Client: The target is small ribosomal subunit protein uS17 from Gammaproteobacteria.

Target sequence: MSNVENVENKSGTLMGKVVSDNRQQTLKVKVSWSRRHERYGKVIKKDTTFHVHDPESVGKVGDLVEIKQVRPISKTKTWQLVQVIEKAE

Starting minibinder: SEENREAVRRFLRRFARVMRESGASEDFEEARRAIYKIMREEADEENGIAFAIRILRIARRYMKNVSEEIRRKFREAFSEFVEEMQARELERR

Co-folded model of the target and the binder:
Amino acid sequence: MSNVENVENKSGTLMGKVVSDNRQQTLKVKVSWSRRHERYGKVIKKDTTFHVHDPESVGKVGDLVEIKQVRPISKTKTWQLVQVIEKAE
Amino acid sequence: SEENREAVRRFLRRFARVMRESGASEDFEEARRAIYKIMREEADEENGIAFAIRILRIARRYMKNVSEEIRRKFREAFSEFVEEMQARELERR
């Protein structure tokens, strides 16, 4: 087994919080990110929600999860669950 | 990358402040050493979130027995750290 799964994508993973798990094998995950405004130096914060494939249904609302981009499974599901980092309890 | 190292340094400064407020400075030094070891070993890591997850797991060992206010300050610091690293990942796309 080799670790070549990221070679063709050249992209890393993202971290987010599960905000919905009410569909079979699908999570909604909110990913937050921020950048500095080039002109004024102010920090700009943004959120993006992704539909994430969870074939073993291990993610639950409130969980902190790692996700990766994959080829489209459907129009809205181009992300897959890698692991649950922290359970909500 | 140097941006990731700067983000780690910023996070460590905030984490040190949180730990000083909790009175657990000895635990912080152990966590600090572990985090620097990971930073040195993974200096060329392209996946910044995998790096952040390892840092979180180290830091969480010291957050179990602290006050809710201290845990909130830690989560705030870590969230900003992750947000900075995720901006770079999303900009690469």

Consultant: Every structure and change in binding discussed here comes from computer prediction, with nothing measured in a lab.

Client: The first variant is R75Q+R92K. In the binder's fourth helix, R75 forms a salt bridge with target E86, and R92 hydrogen-bonds to the backbone of target K10. What happens?

Consultant: Predicted affinity holds level, so the starting design remains the running best. Neither new side chain keeps a steady hold on the target, which suggests that these polar links contribute little.

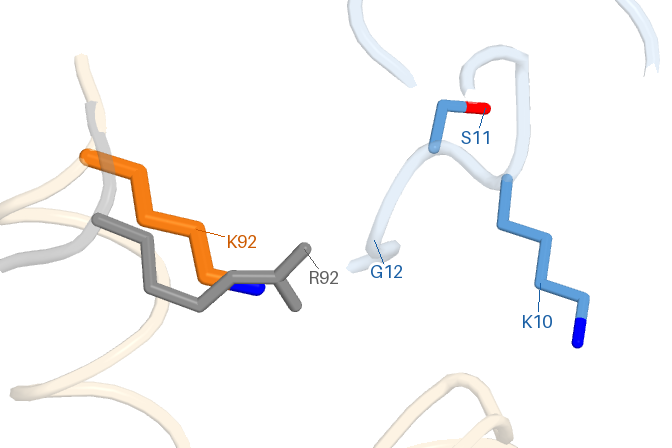
R92K is shown near target K10, S11 and G12, with the old side chain gray, the new one orange and target residues blue. Dashes in these pictures mark polar contacts in a single prediction; the text goes by what most predictions agree on, which may be fewer bonds.

Client: What about N47S+E83M? Binder loop residue N47 touches target G12 and hydrogen-bonds to T13. E83, in helix 4, lies against target S32 and W33, with a backbone hydrogen bond to S34 and a salt bridge to K45.

Consultant: No real change in binding is expected, and the running best stands. S47 only grazes the target. M83 gives up the salt bridge but keeps the packing and the backbone bond, so the charge looks dispensable.

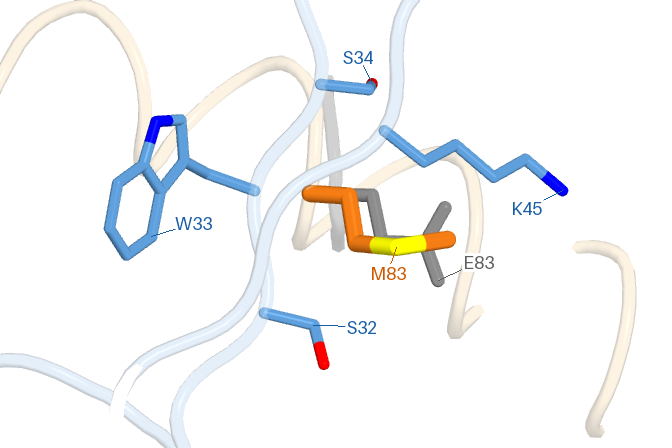
E83M is shown with target S32, W33, S34 and K45.

Client: And I49G+R57I, both in helix 3? I49 rests on target T13, L14 and M15, while R57 hydrogen-bonds to target Q83.

Consultant: Predicted affinity decreases, and the pair is dropped. G49 hardly reaches the target, and I57 makes no lasting contact. Glycine probably leaves a hydrophobic patch uncovered and may loosen the helix, though the lost hydrogen bond could also matter.

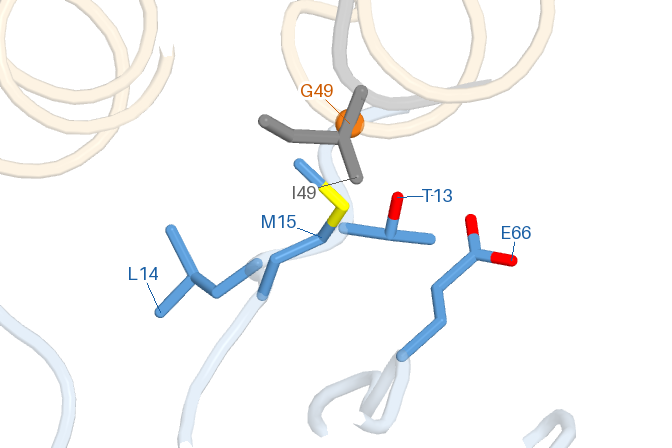
I49G is shown with target T13, L14, M15 and E66.

Client: How does E89D+L90F fare in helix 4? E89 runs along target S11, G12 and L14, hydrogen-bonding to the G12 backbone. L90 sits against target L14 and W33.

Consultant: This is expected to hurt, so it is set aside. F90 keeps the hydrophobic contacts and adds target V31, but D89 loses the backbone bond and merely brushes the surface. Aspartate may be too short, or the larger ring may displace the helix end.

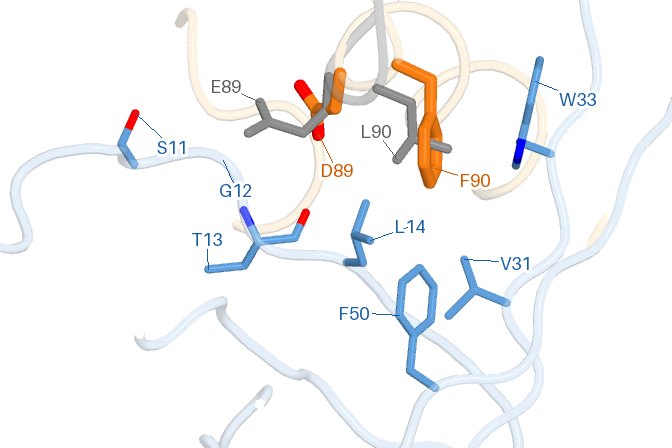
E89D+L90F is shown with target S11, G12, T13, L14, V31, W33 and F50.

Client: Next is M39G+R93Q. M39, in helix 2, has no steady target contact. R93, the binder's last residue, lies against target Q69 and W79 and hydrogen-bonds to Q69 and the G12 backbone.

Consultant: Predicted affinity increases, making this the running best. G39 also stays off the target, and Q93 only skims the arginine's former partners. The contacts do not explain the gain, and neither replacement can be credited alone.

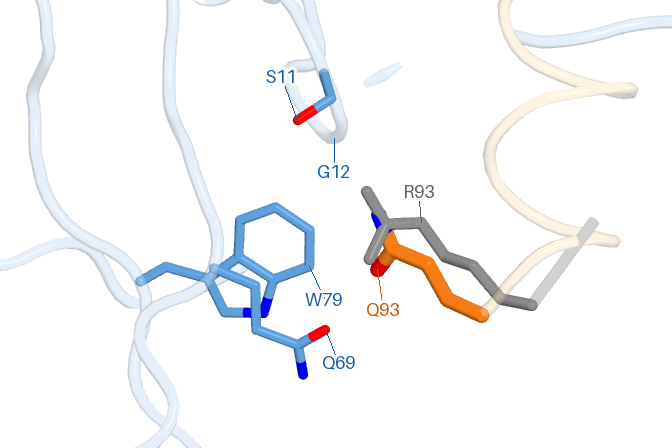
R93Q is shown with target S11, G12, Q69 and W79.

Client: On that background, what does I49F+L90Q do? I49 covers target T13, L14 and M15, and L90 meets target L14 and W33.

Consultant: Predicted affinity falls sharply, and both are discarded. The binder shifts on the target, with F49 touching only M15 and Q90 scarcely reaching W33. The ring may fit poorly where isoleucine sat, while polar glutamine is probably a weak substitute for leucine on a hydrophobic surface.

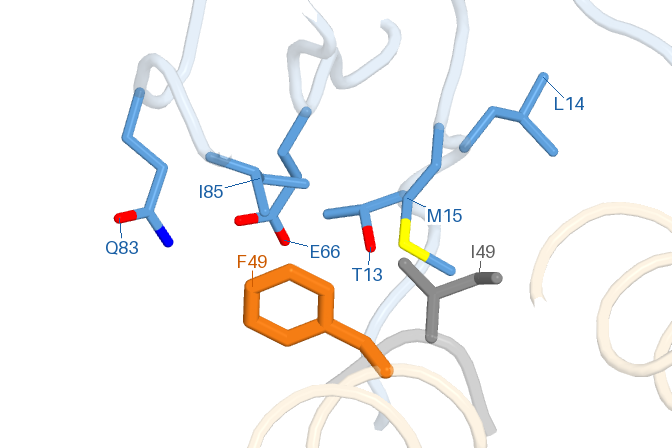
I49F is shown with target T13, L14, M15, E66, Q83 and I85.

Client: Consider E46L+E83L. Binder loop residue E46 grazes target K10, and E83 contacts target S32, W33, S34 and K45.

Consultant: These are expected to hurt, leaving the running best unchanged. L46 has no steady partner. L83 keeps the packing and backbone bond without the salt bridge. Methionine tolerates losing that bridge, so leucine's branched shape or an exposed hydrophobic residue at 46 is a likelier cause.

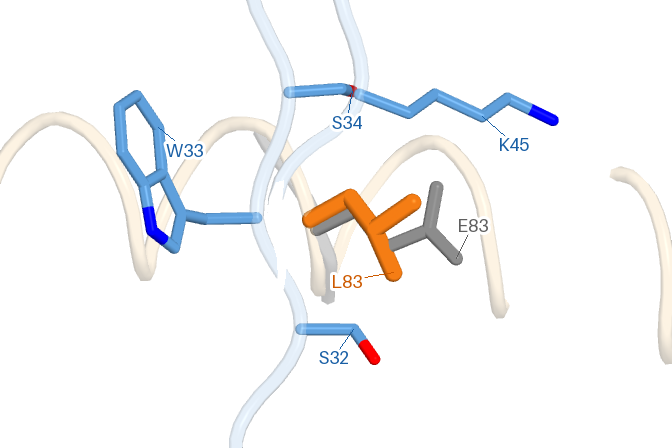
E83L is shown with target S32, W33, S34 and K45.

Client: What of E83N+E89S? E83 lies along target S32 to S34 and pairs with K45. E89 touches target G12 and L14 and bonds to the G12 backbone.

Consultant: Predicted affinity decreases, so neither is kept. N83 retains the packing and backbone bond but not the salt bridge, while S89 loses its G12 bond and just brushes L14. As with aspartate, a short residue at 89 may lack the reach, though asparagine could share the blame.

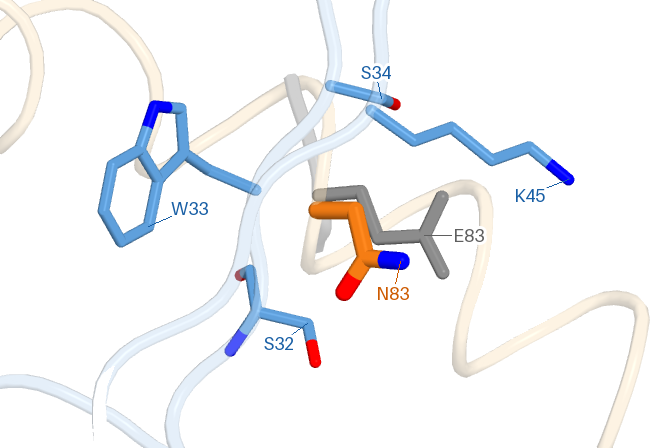
E83N is shown with target S32, W33, S34 and K45.

Client: Now N47Q+Q86F. N47 hydrogen-bonds to target T13. Binder Q86, in helix 4, nestles against target L14 and M15 and hydrogen-bonds to the backbones of M15 and S32.

Consultant: This is expected to hurt badly and is rejected. The prediction cannot place the binder reliably, so new contacts are unknown. Phenylalanine is bulky and cannot replace the amide's hydrogen bonds, which makes it the likelier culprit, but N47Q is not cleared.

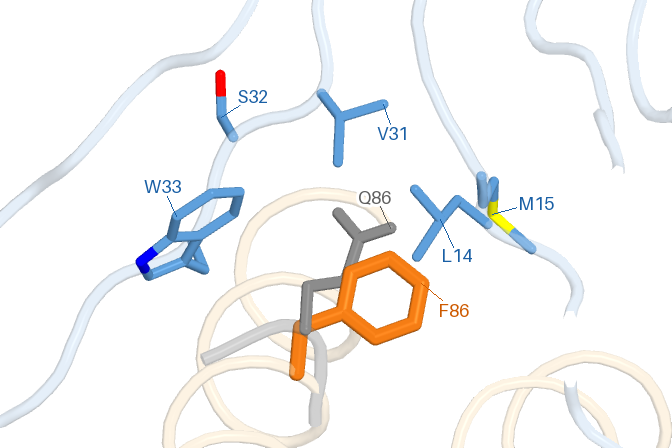
Q86F is shown with target L14, M15, V31, S32 and W33.

Client: How about A50L+E83V? A50, in helix 3, has no steady target contact, while E83 meets target S32 to S34 and K45.

Consultant: There is a large drop in predicted affinity, and the running best stays. L50 gains no partner, and V83 keeps the backbone bond without the salt bridge. Binder I49 loses target T13, and binder I53 loses target E66. Leucine may nudge helix 3 out of position, and valine, branched close to the backbone, generally suits helices poorly.

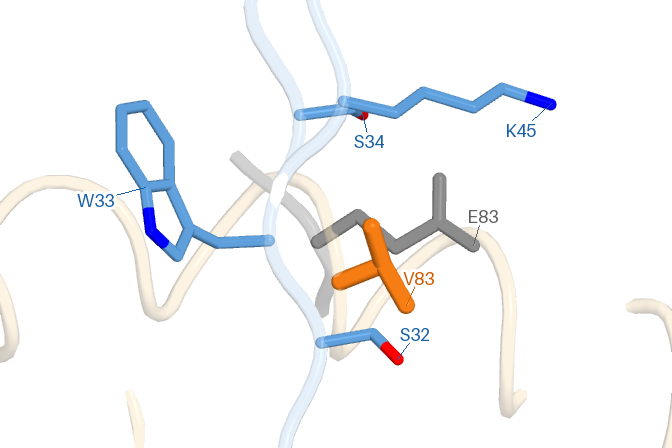
E83V is shown with target S32, W33, S34 and K45.

Client: And I49Q+A50L? I49 lies across target T13, L14 and M15, and its neighbor A50 makes no lasting contact.

Consultant: Predicted affinity decreases, so this is not carried forward. Q49 touches only T13, and L50 again finds no partner. Leaving L14 and M15 uncovered is a plausible cost, although A50L also appears in the previous variant and may contribute.

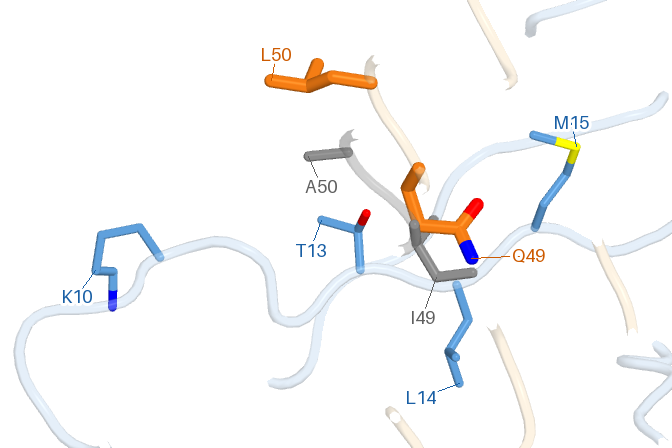
I49Q+A50L is shown with target K10, T13, L14 and M15.

Client: Take V82F+Q86L, in helix 4. V82 touches target M15, and Q86 contacts target L14 and M15 while bonding to the M15 and S32 backbones.

Consultant: A steep fall in affinity is predicted, and the pair is dropped. No trustworthy arrangement of the complex emerges. Leucine, like phenylalanine, would leave those target backbone groups without their hydrogen-bond partner, and a ring at 82 may crowd M15.

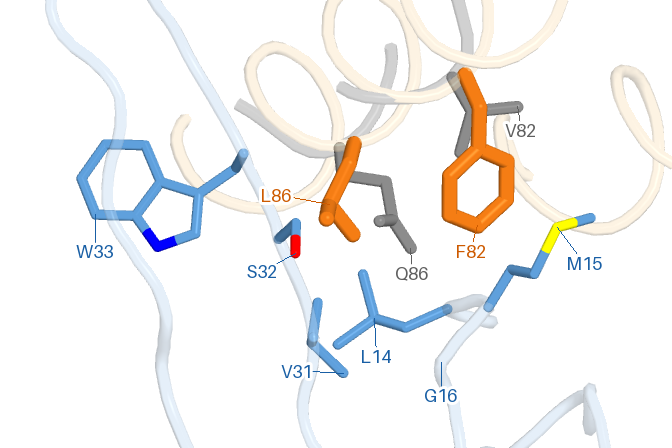
V82F+Q86L, overlaid on the earlier design's pose, is shown with target L14, M15, G16, V31, S32 and W33.

Client: What does E46A+E83Q do? E46 lightly touches target K10, and E83 has its contacts with target S32 to S34 and its bridge to K45.

Consultant: Predicted affinity is essentially unchanged, as is the running best. A46 still grazes K10, and binder Q83 keeps everything except the salt bridge. Together with methionine, this suggests that a long side chain, unbranched near the backbone, matters more at 83 than charge.

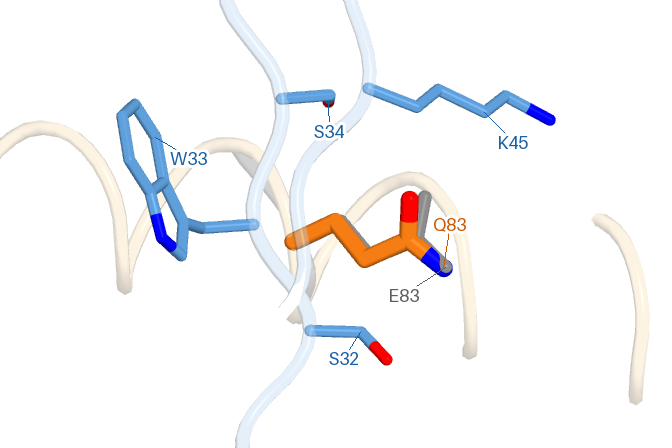
E83Q is shown with target S32, W33, S34 and K45.

Client: Then F78L+Q86N, in helix 4. F78 leans on target M15, while Q86 touches target L14 and M15 and hydrogen-bonds to the M15 and S32 backbones.

Consultant: This is expected to help and becomes the running best. L78 has no steady target contact. N86 preserves the backbone bonds and now sits against target L14, V31 and W33, while binder L90 gains target F50 and binder I49 gains target E66. The shorter amide may let the helix settle closer, though F78L could contribute too.

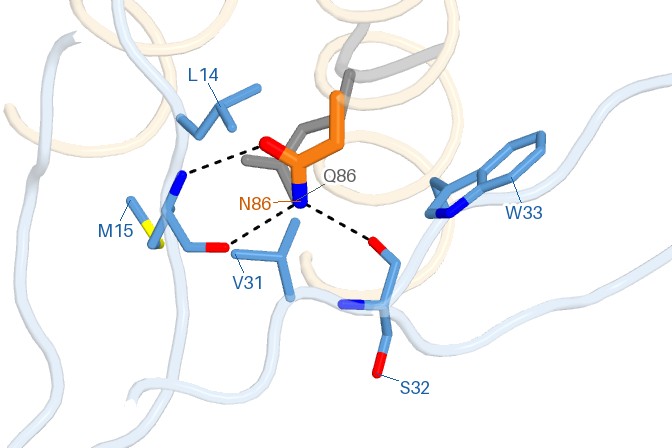
Q86N is shown with target L14, M15, V31, S32 and W33.

Client: From there, what about N47S+L56Y? N47 now has no steady target contact, and L56, in helix 3, rests on target M15.

Consultant: Predicted affinity decreases, so the variant is left behind. S47 skims target S11 to T13. Y56 trades M15 for target L64, I85 and E86, hydrogen-bonding to the last, while the new contacts of binder I49 and L90 disappear. Since an earlier variant tolerates N47S, the tyrosine is the main suspect, perhaps because its bulk disturbs the fit.

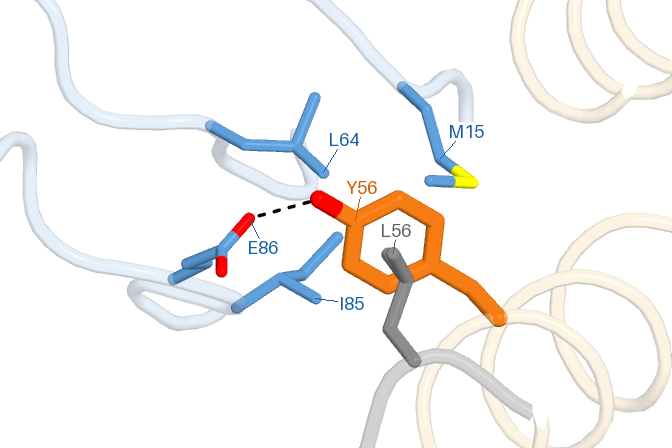
L56Y is shown with target M15, L64, I85 and E86.

Client: How does A87R+R92E do, in helix 4? A87 sits against target W33, and R92 by now has no steady partner.

Consultant: It is expected to hurt and is not adopted. E92 stays off the target. R87 extends along target W33, S34 and R35 and bonds to the S34 backbone, but binder E83 loses its own bond there, and N86 loses target V31 and W33. Arginine may wedge the helix away, though the charge reversal at 92 could also play a part.

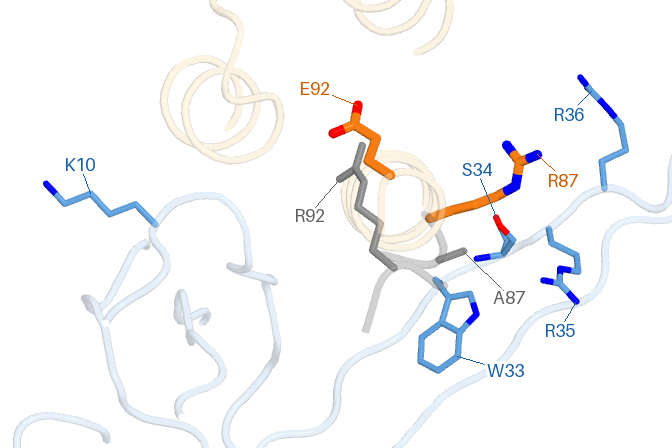
A87R+R92E is shown with target K10, W33, S34, R35 and R36.

Client: And A50S+E83M? A50 still makes no steady contact, and E83 meets target S32 to S34 and bridges to K45.

Consultant: Predicted affinity stays about where it is, and the running best is retained. S50 does not engage the target. M83 keeps the backbone bond and lies against S32, W33 and K45, again suggesting that a long, flexible side chain can stand in for glutamate.

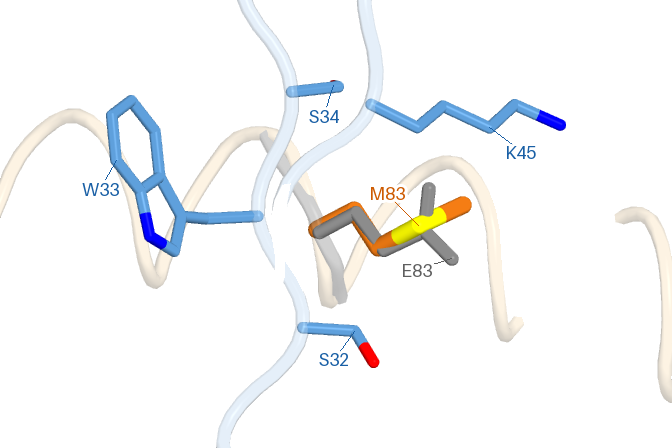
E83M is shown with target S32, W33, S34 and K45.

Client: Which design comes out best overall?

Consultant: The one carrying M39G+F78L+Q86N+R93Q. Its predicted affinity is far higher than the starting design's, and its interface is modelled with confidence.

Final sequence: SEENREAVRRFLRRFARVMRESGASEDFEEARRAIYKIGREEADEENGIAFAIRILRIARRYMKNVSEEIRRKFREALSEFVEEMNARELERQ

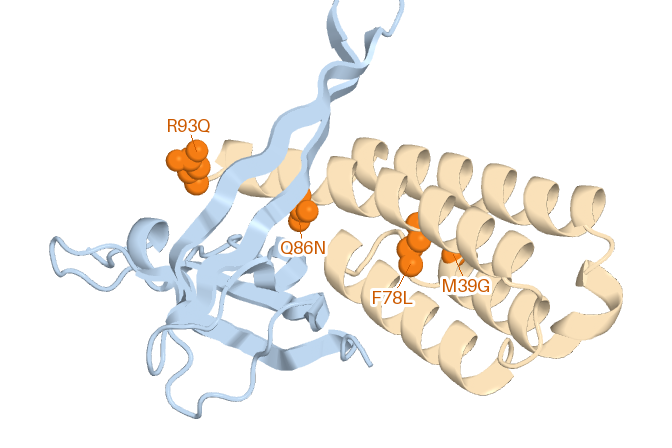
The final complex is shown with the target pale blue, the binder pale orange and the side chains that differ from the start as orange spheres.

Client: So what does this target want from a binder?

Consultant: The predictions favor helices 3 and 4 covering the hydrophobic strand surface around target L14, M15, V31 and W33. Binder position 86 appears central, needing an amide that hydrogen-bonds to the M15 and S32 backbones, with asparagine in the best design. Around it they favor medium-sized aliphatic residues, namely I49, I53, L56, V82 and L90, and small residues at 50 and 87. Position 89 seems to need glutamate's reach to the target G12 backbone, and 83 accepts glutamate, glutamine or methionine. The salt bridges from binder 75 and 83 and the hydrogen bonds from 47, 92 and 93 look expendable.

The predictions disfavor hydrophobic residues at 86, glycine at 49, glutamine at 49 or 90, short residues at 89, leucine or valine at 83, and added bulk at 49, 50, 56, 82, 87 or 90, even when it brings new contacts. Because the replacements all come in pairs, each of these preferences is an inference.